# A helical minibinder against ribosomal protein S9

The starting design is a 65-residue, three-helix minibinder set against 30S ribosomal protein S9 from the Parcubacteria group.

Target: MPRAKAKTPKKKKVEEKKEPLAPARYIEAVGRRKTAVARVRLYPGSAGVSVNERTIETYFPWLTLQETALAPLKRAAQDAKYKITAKISGGGIRAQAEALRLGISRALVKERAELRPVLKKLDFLK

Starting binder: QDIVKYANKLADEIMDRAKAGEKVSDEEYDEAIRLLRETIKNDPKNAFVSRVFLDLVLEFREKYQ

Predicted starting complex, target first:
């Protein structure tokens, strides 16, 4: 049973050495608080924060919740720009802001391991 | 470079001890602060993390006396 001569297209051989034209790289992490879960993507070099496809100001209309969620960027990562996209579910609104804070903090540690002691001292990794 | 990592590690250890209720001497705080300030002076354009550690060490010294 010789495989049909064109059964395996040579597409596989043509693309082996090339890499896709991928969009911006991101670091993914998850933060949890009570029943709230925040799946965070951190994009170095870009700016902006969206939560569940809305601006953070729309999703968290209270300034204190916005400040809670973004504190890791303001306290430990102001030397660089980061875009954040997050999908959040579960829990109450404050728990969601805290879950987002943890998710951002974990993503920052993945990107910049030297920030772990700082974020721990600030209690942003709880 | 290596001094930056050393200074940050020393600061981290001192702050862990202070938070755990251990005594941290003035000499230990002074040494960590001196090293952090030296790292900032040696490379001010790349000293953001060192500045964050310095701010934290000073905050811990005030808080945990």
């Amino acid at each position: 049973m010789p495989r049909a001569k064109a059964k395996t297209p040579k597409k596989k051989k043509v693309e082996e050495k090339k890499e896709p034209l991928a969009p911006a790289r991101y670091i993914e992490a998850v933060g949890r608080r009570k029943t709230a879960v925040a799946r965070v993507r951190l994009y170095p070099g870009s700016a902006g924060v969206s939560v569940n496809e809305r601006t953070i100001e729309t999703y968290f209309p209270w300034l204190t919740l916005q400040e809670t969620a973004l504190a890791p960027l303001k306290r430990a990562a102001q030397d660089a720009k980061y875009k954040i996209t997050a999908k959040i579910s579960g829990g109450g609104i404050r728990a969601q802001a805290e879950a987002l804070r943890l998710g951002i903090s974990r993503a920052l540690v993945k990107e910049r391991a030297e920030l772990r002691p700082v974020l721990k001292k600030l209690d942003f990794l709880k | 470079q290596d001094i930056v990592k050393y200074a940050n590690k020393l600061a981290d250890e001192i702050m862990d001890r202070a938070k755990a209720g251990e005594k941290v001497s003035d000499e230990e705080y002074d040494e960590a602060i001196r090293l952090l300030r030296e790292t900032i002076k040696n490379d001010p354009k790349n000293a953001f993390v060192s500045r964050v550690f310095l701010d934290l060490v000073l905050e811990f010294r005030e808080k945990y006396q």

Binder helix 3 lies across the target's Ala76–Asp79 stretch and a helical patch containing Pro117, Val118 and Leu122. From helix 1, Asp12 and Asp16 form salt bridges with target Lys121, and Lys19 pairs with target Asp123. All structures and effects here come from computation, not experiment. Mutated residues are always the binder's, and their partners the target's.

## Helix 3 and the Lys121 flank

Trial 1, Asp12→Phe/Phe53→Val, replaces a salt bridge to Lys121 and a ring resting on Pro117 and Val118. By the model's reckoning, the variant is a weaker binder than the starting design. It has no reliable pose; lost charge or lost bulk could be responsible.

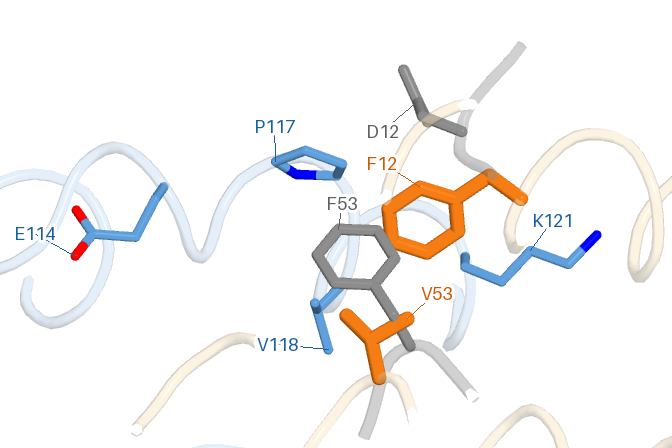
Asp12→Phe/Phe53→Val near target Pro117, Val118 and Lys121, with old side chains gray, new ones orange and target residues blue. The close-ups each come from a single predicted structure, whose polar contacts are dashed; the discussion ignores those that don't recur across predictions.

Trial 2 is Phe48→Ile/Leu56→Trp. Phe48 lies along Ala76–Asp79, and Leu56 against Val118 and Leu122. Predicted affinity falls sharply. The placement becomes uncertain, perhaps because tryptophan is too large, though neither mutation is isolated.

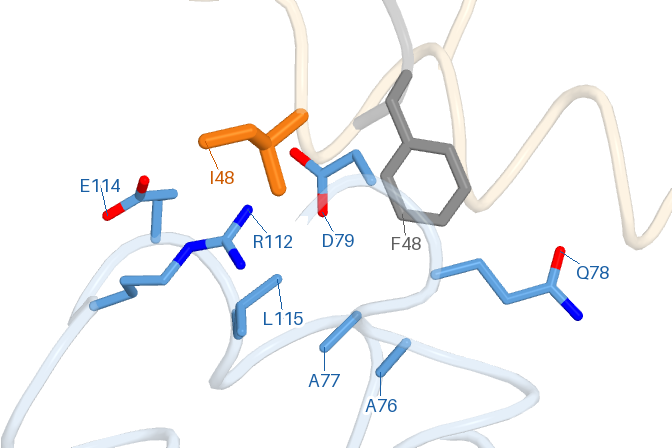
Phe48→Ile beside target Ala76–Asp79 and Arg112.

Trial 3, Lys45→Ser/Phe48→Ser, changes the same phenylalanine and a lysine with no stable partner. With these mutations, the binder is expected to bind better, and it becomes the best design so far. Ser48 touches Asp79 and hydrogen-bonds to it and Arg112, while Ser45 has no regular contact. A small hydroxyl plausibly suits this charged spot, though removing Lys45 may also help.

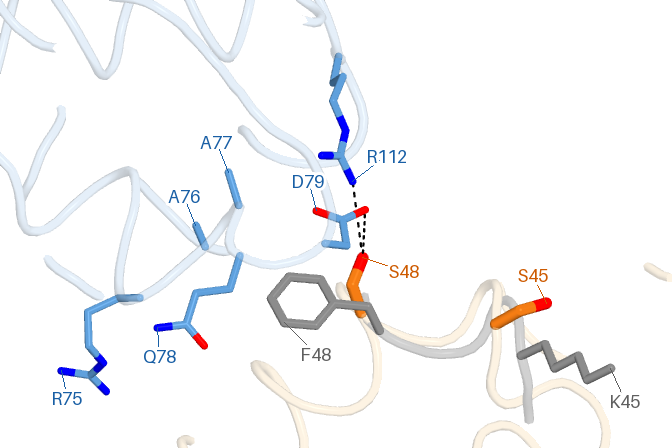
Lys45→Ser/Phe48→Ser near target Asp79 and Arg112.

Trial 4, Asp12→Ser/Leu56→Ile/Phe60→Met, alters the Lys121 salt bridge, the leucine on Leu122 and a ring against Lys121. The variant is predicted to fall far short of the best design so far. No dependable pose emerges, possibly because Lys121 loses charge pairing and aromatic cover together.

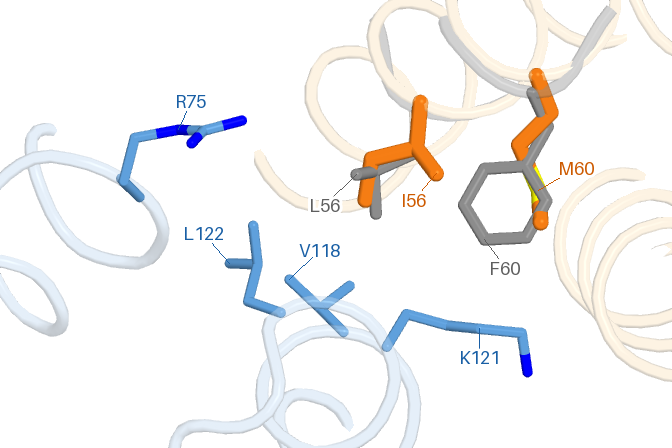
Leu56→Ile/Phe60→Met, laid onto the earlier pose, near target Lys121 and Leu122.

Trial 5, Phe53→Leu/Phe60→Leu, removes the rings on Pro117/Val118 and on Lys121. The model makes this a much weaker binder than the best design so far. Its position is unresolved, suggesting that hydrophobicity alone cannot replace at least one ring.

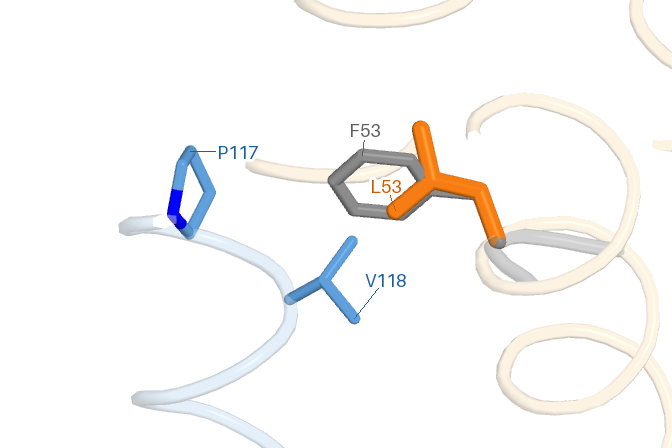
Phe53→Leu, laid onto the earlier pose, by target Pro117 and Val118.

Trial 6, Asp12→His/Leu56→Val, again changes partners of Lys121 and Leu122. Computed affinity decreases. The model cannot place the variant with confidence; histidine lacks the negative charge and valine has less reach, and either could matter.

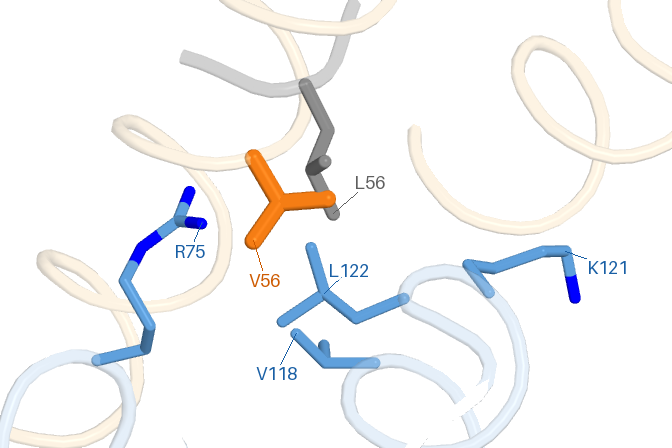
Leu56→Val near target Val118, Lys121 and Leu122.

## The Arg75–Asp79 edge and its neighbors

Trial 7 is Asp16→Glu/Phe53→Leu/Glu59→Phe. Asp16 pairs with Lys121, Phe53 covers Pro117 and Val118, and Glu59 now pairs with Arg75. So mutated, the binder should bind far worse, according to the model. There is no trustworthy pose. Phe53→Leu recurs from trial 5, but losing the Arg75 salt bridge is also a plausible cause.

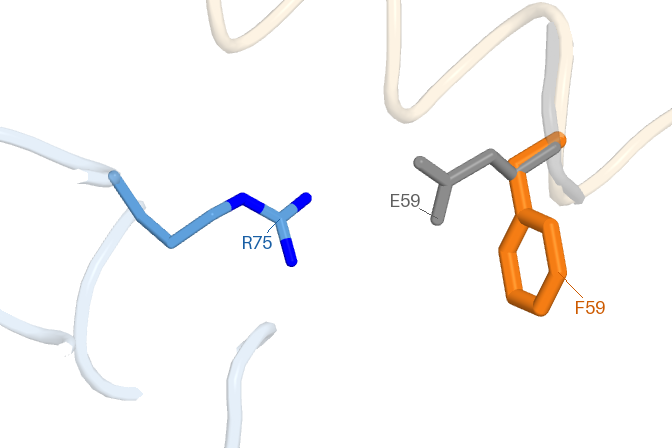
Glu59→Phe, laid onto the earlier pose, beside target Arg75.

Trial 8, Val52→Ala/Asp55→Asn, changes a valine against Val118 and an aspartate with no consistent partner. The variant is predicted to outbind the best design so far by a wide margin and takes its place. Ala52 touches both Ala76 and Val118, and Asn55 hydrogen-bonds to Gln78. Elsewhere, Val49 gains Leu115, Leu56 gains Lys121, and Arg51 forms a salt bridge with Asp79. The smaller side chain may let helix 3 settle closer while the neutral amide secures its edge, though their shares cannot be separated.

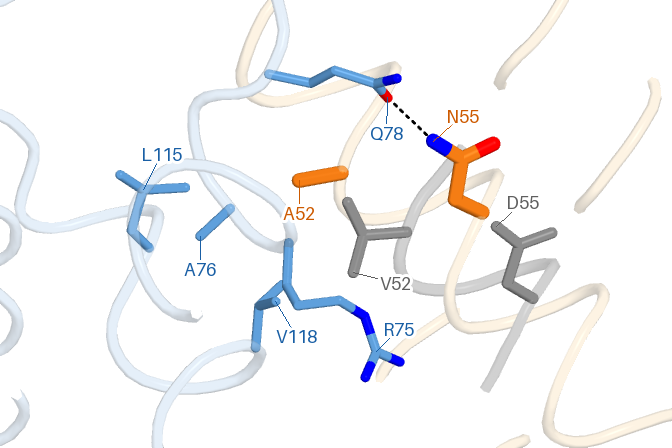
Val52→Ala/Asp55→Asn near target Ala76, Gln78 and Val118.

Trial 9 is Met15→Tyr/Leu56→Val. Met15 rests on Lys121, while Leu56 spans Val118, Lys121 and Leu122. In the model, this is a far weaker binder than the best design so far. Tyr15 still meets Lys121 and binder Asn46 gains a hydrogen bond to Arg112, but Val56 keeps only Leu122, and Phe60 slips off Lys121. Valine seems too short, although the tyrosine may contribute.

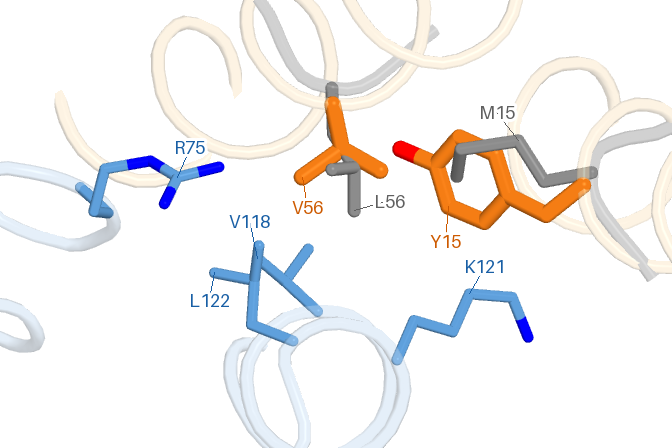
Met15→Tyr/Leu56→Val near target Val118, Lys121 and Leu122.

## The supporting helices and the rim

Trial 10, Val4→Ala/Asp26→Ser/Leu35→Met, changes three residues with no lasting target contact. Predicted affinity increases, making this the best design so far. The new residues also stay clear, but Asn46 and the Ser45 backbone gain hydrogen bonds to Arg112, while Phe60 all but leaves Lys121. The effect is presumably indirect, perhaps through helix packing.

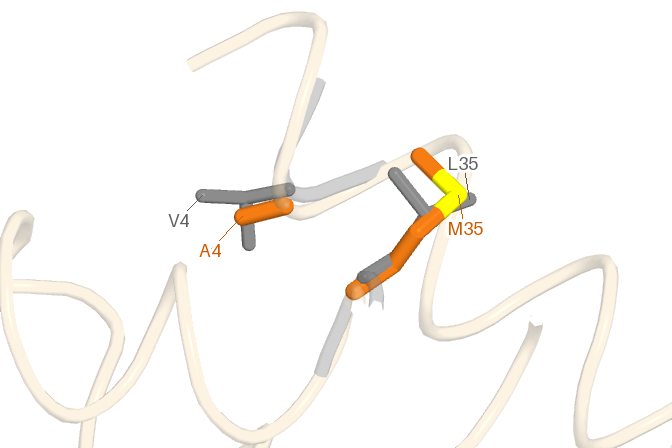
Val4→Ala/Leu35→Met, with no target residue close enough to draw.

Trial 11 is Lys5→Ser/Lys19→Ala/Arg61→Lys. Of these, only Lys19 meets the target, grazing Lys121. With these mutations, the binder is expected to bind worse. None of the replacements holds a contact, and both Arg112 hydrogen bonds disappear, for no evident local reason.

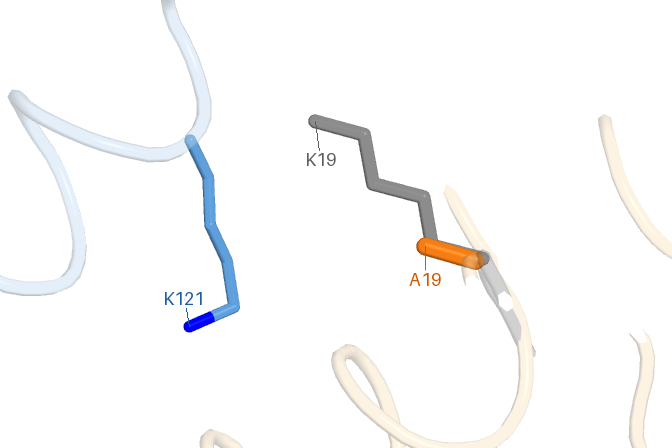
Lys19→Ala near target Lys121.

Trial 12, Lys19→Ala/Lys41→Glu/Arg51→Gln, changes that grazing lysine, another with no partner, and the arginine paired with Asp79. The variant roughly matches the best design so far in predicted binding and is not carried forward. Gln51 rests against Gln78, while Ala19 and Glu41 stay clear. The Asp79 salt bridge appears dispensable here, unless another change compensates.

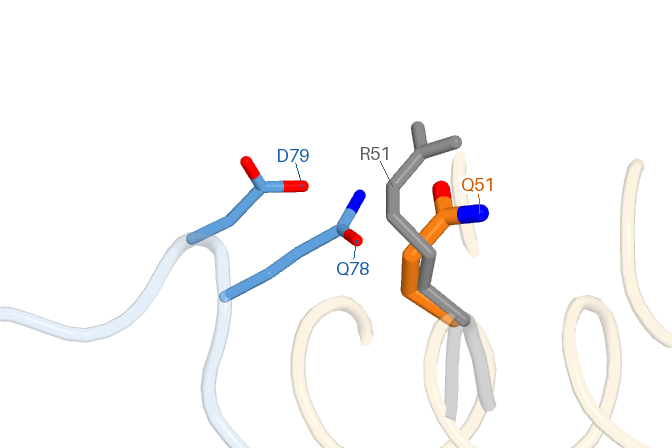
Arg51→Gln beside target Gln78 and Asp79.

Trial 13, Ile3→Phe/Lys5→Ser, changes two helix 1 residues away from the interface. The model reckons this a weaker binder than the best design so far. Neither new residue engages the target, yet Ser45 loses its backbone bond to Arg112. Lys5→Ser, shared with trial 11, is a suspect, but is never tested alone.

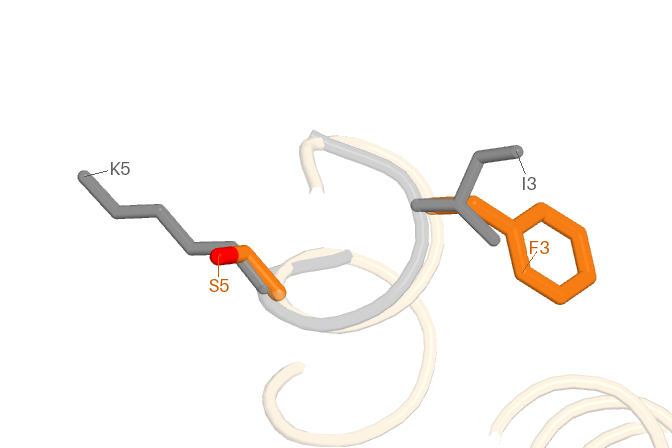
Ile3→Phe/Lys5→Ser, with no target residue close enough to draw.

## The central patch and its borders

Trial 14 is Met15→Arg/Asn55→Gln/Phe60→Trp. Met15 lies against Lys121, Asn55 bonds to Gln78, and Phe60 only brushes Lys121. Computed affinity drops steeply. No clear pose remains. Arginine may repel Lys121, and the other two replacements may be too large.

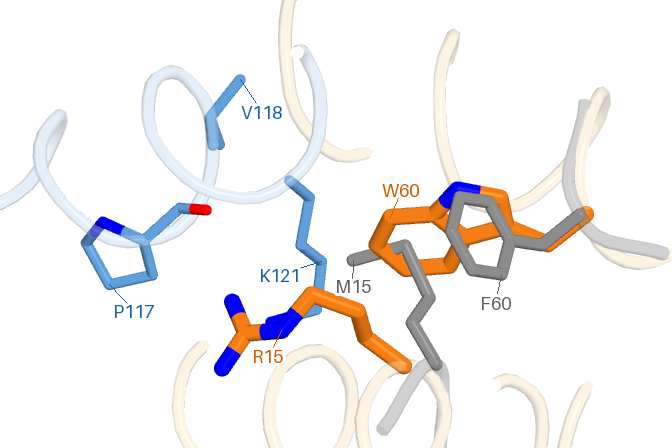
Met15→Arg/Phe60→Trp, laid onto the earlier pose, near target Pro117, Val118 and Lys121.

Trial 15, Ala52→Met/Leu56→Lys, alters the alanine against Ala76 and Val118 and the leucine across Val118, Lys121 and Leu122. If these mutations are made, binding is predicted to be far worse. The complex is poorly defined. Methionine probably crowds a tight spot, and lysine would put positive charge on a hydrophobic patch beside Lys121.

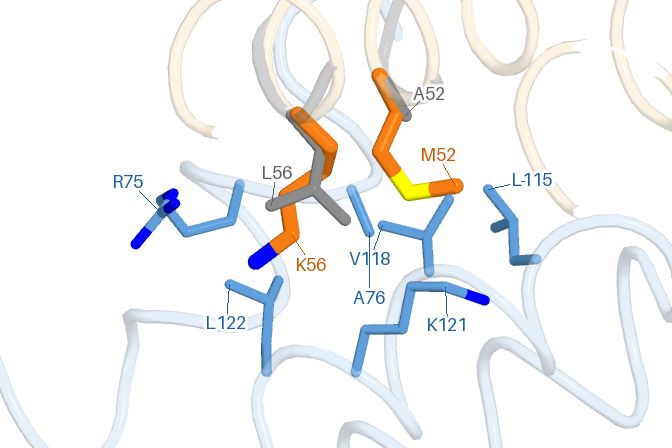
Ala52→Met/Leu56→Lys, laid onto the earlier pose, near target Ala76, Val118, Lys121 and Leu122.

Trial 16, Lys19→Ala/Leu36→Lys/Arg51→Gln, changes the lysine skimming Lys121, a leucine without target contacts and the arginine paired with Asp79. The variant is predicted to underperform the best design so far. It docks differently, with Ala19 against Trp62 and Ile93, and neither Lys36 nor Gln51 engaged. Since trial 12 tolerates the other two mutations, albeit alongside Lys41→Glu, Leu36→Lys is the likelier cause, perhaps by disturbing the bundle.

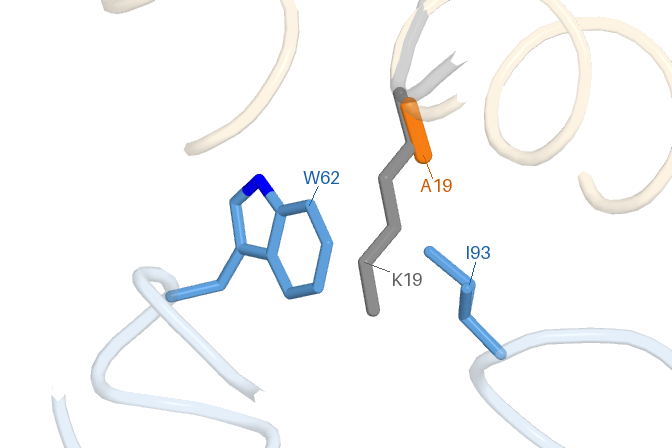
Lys19→Ala by target Trp62 and Ile93, with the old binder laid onto the new pose.

## The whole interface

The best design overall comes from trial 10 and carries Val4→Ala/Asp26→Ser/Leu35→Met/Lys45→Ser/Phe48→Ser/Val52→Ala/Asp55→Asn. It is predicted to bind far better than the start, with a confidently modelled interface.

Final binder: QDIAKYANKLADEIMDRAKAGEKVSSEEYDEAIRMLRETIKNDPSNASVSRAFLNLVLEFREKYQ

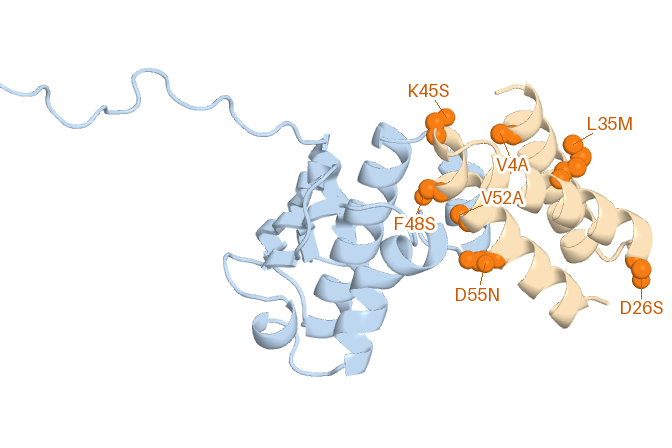
The final complex, with the target pale blue, the binder pale orange and side chains that differ from the start as orange spheres.

The predictions favor a close-fitting hydrophobic face on binder helix 3: Val49 against target Leu115, a small Ala52 against Ala76 and Val118, aromatic Phe53 over Pro117 and Val118, and Leu56 reaching Val118, Lys121 and Leu122. Target Lys121 appears to want the binder's acidic Asp12 and Asp16, with Met15 alongside.

At the rim, the predictions favor polar binder residues: a small Ser48 by target Asp79, Asn55 bonding to Gln78, Glu59 paired with Arg75, and Asn46 and the Ser45 backbone holding Arg112. Binder Arg51 and Lys19 look more negotiable.

With the caution that every mutation is tested in combination, the predictions argue against bulk at binder position 52, replacing Leu56, shrinking Phe53, and removing acids or adding bases around target Lys121. Changes away from the interface, as at binder Lys5 or Leu36, should not be assumed harmless.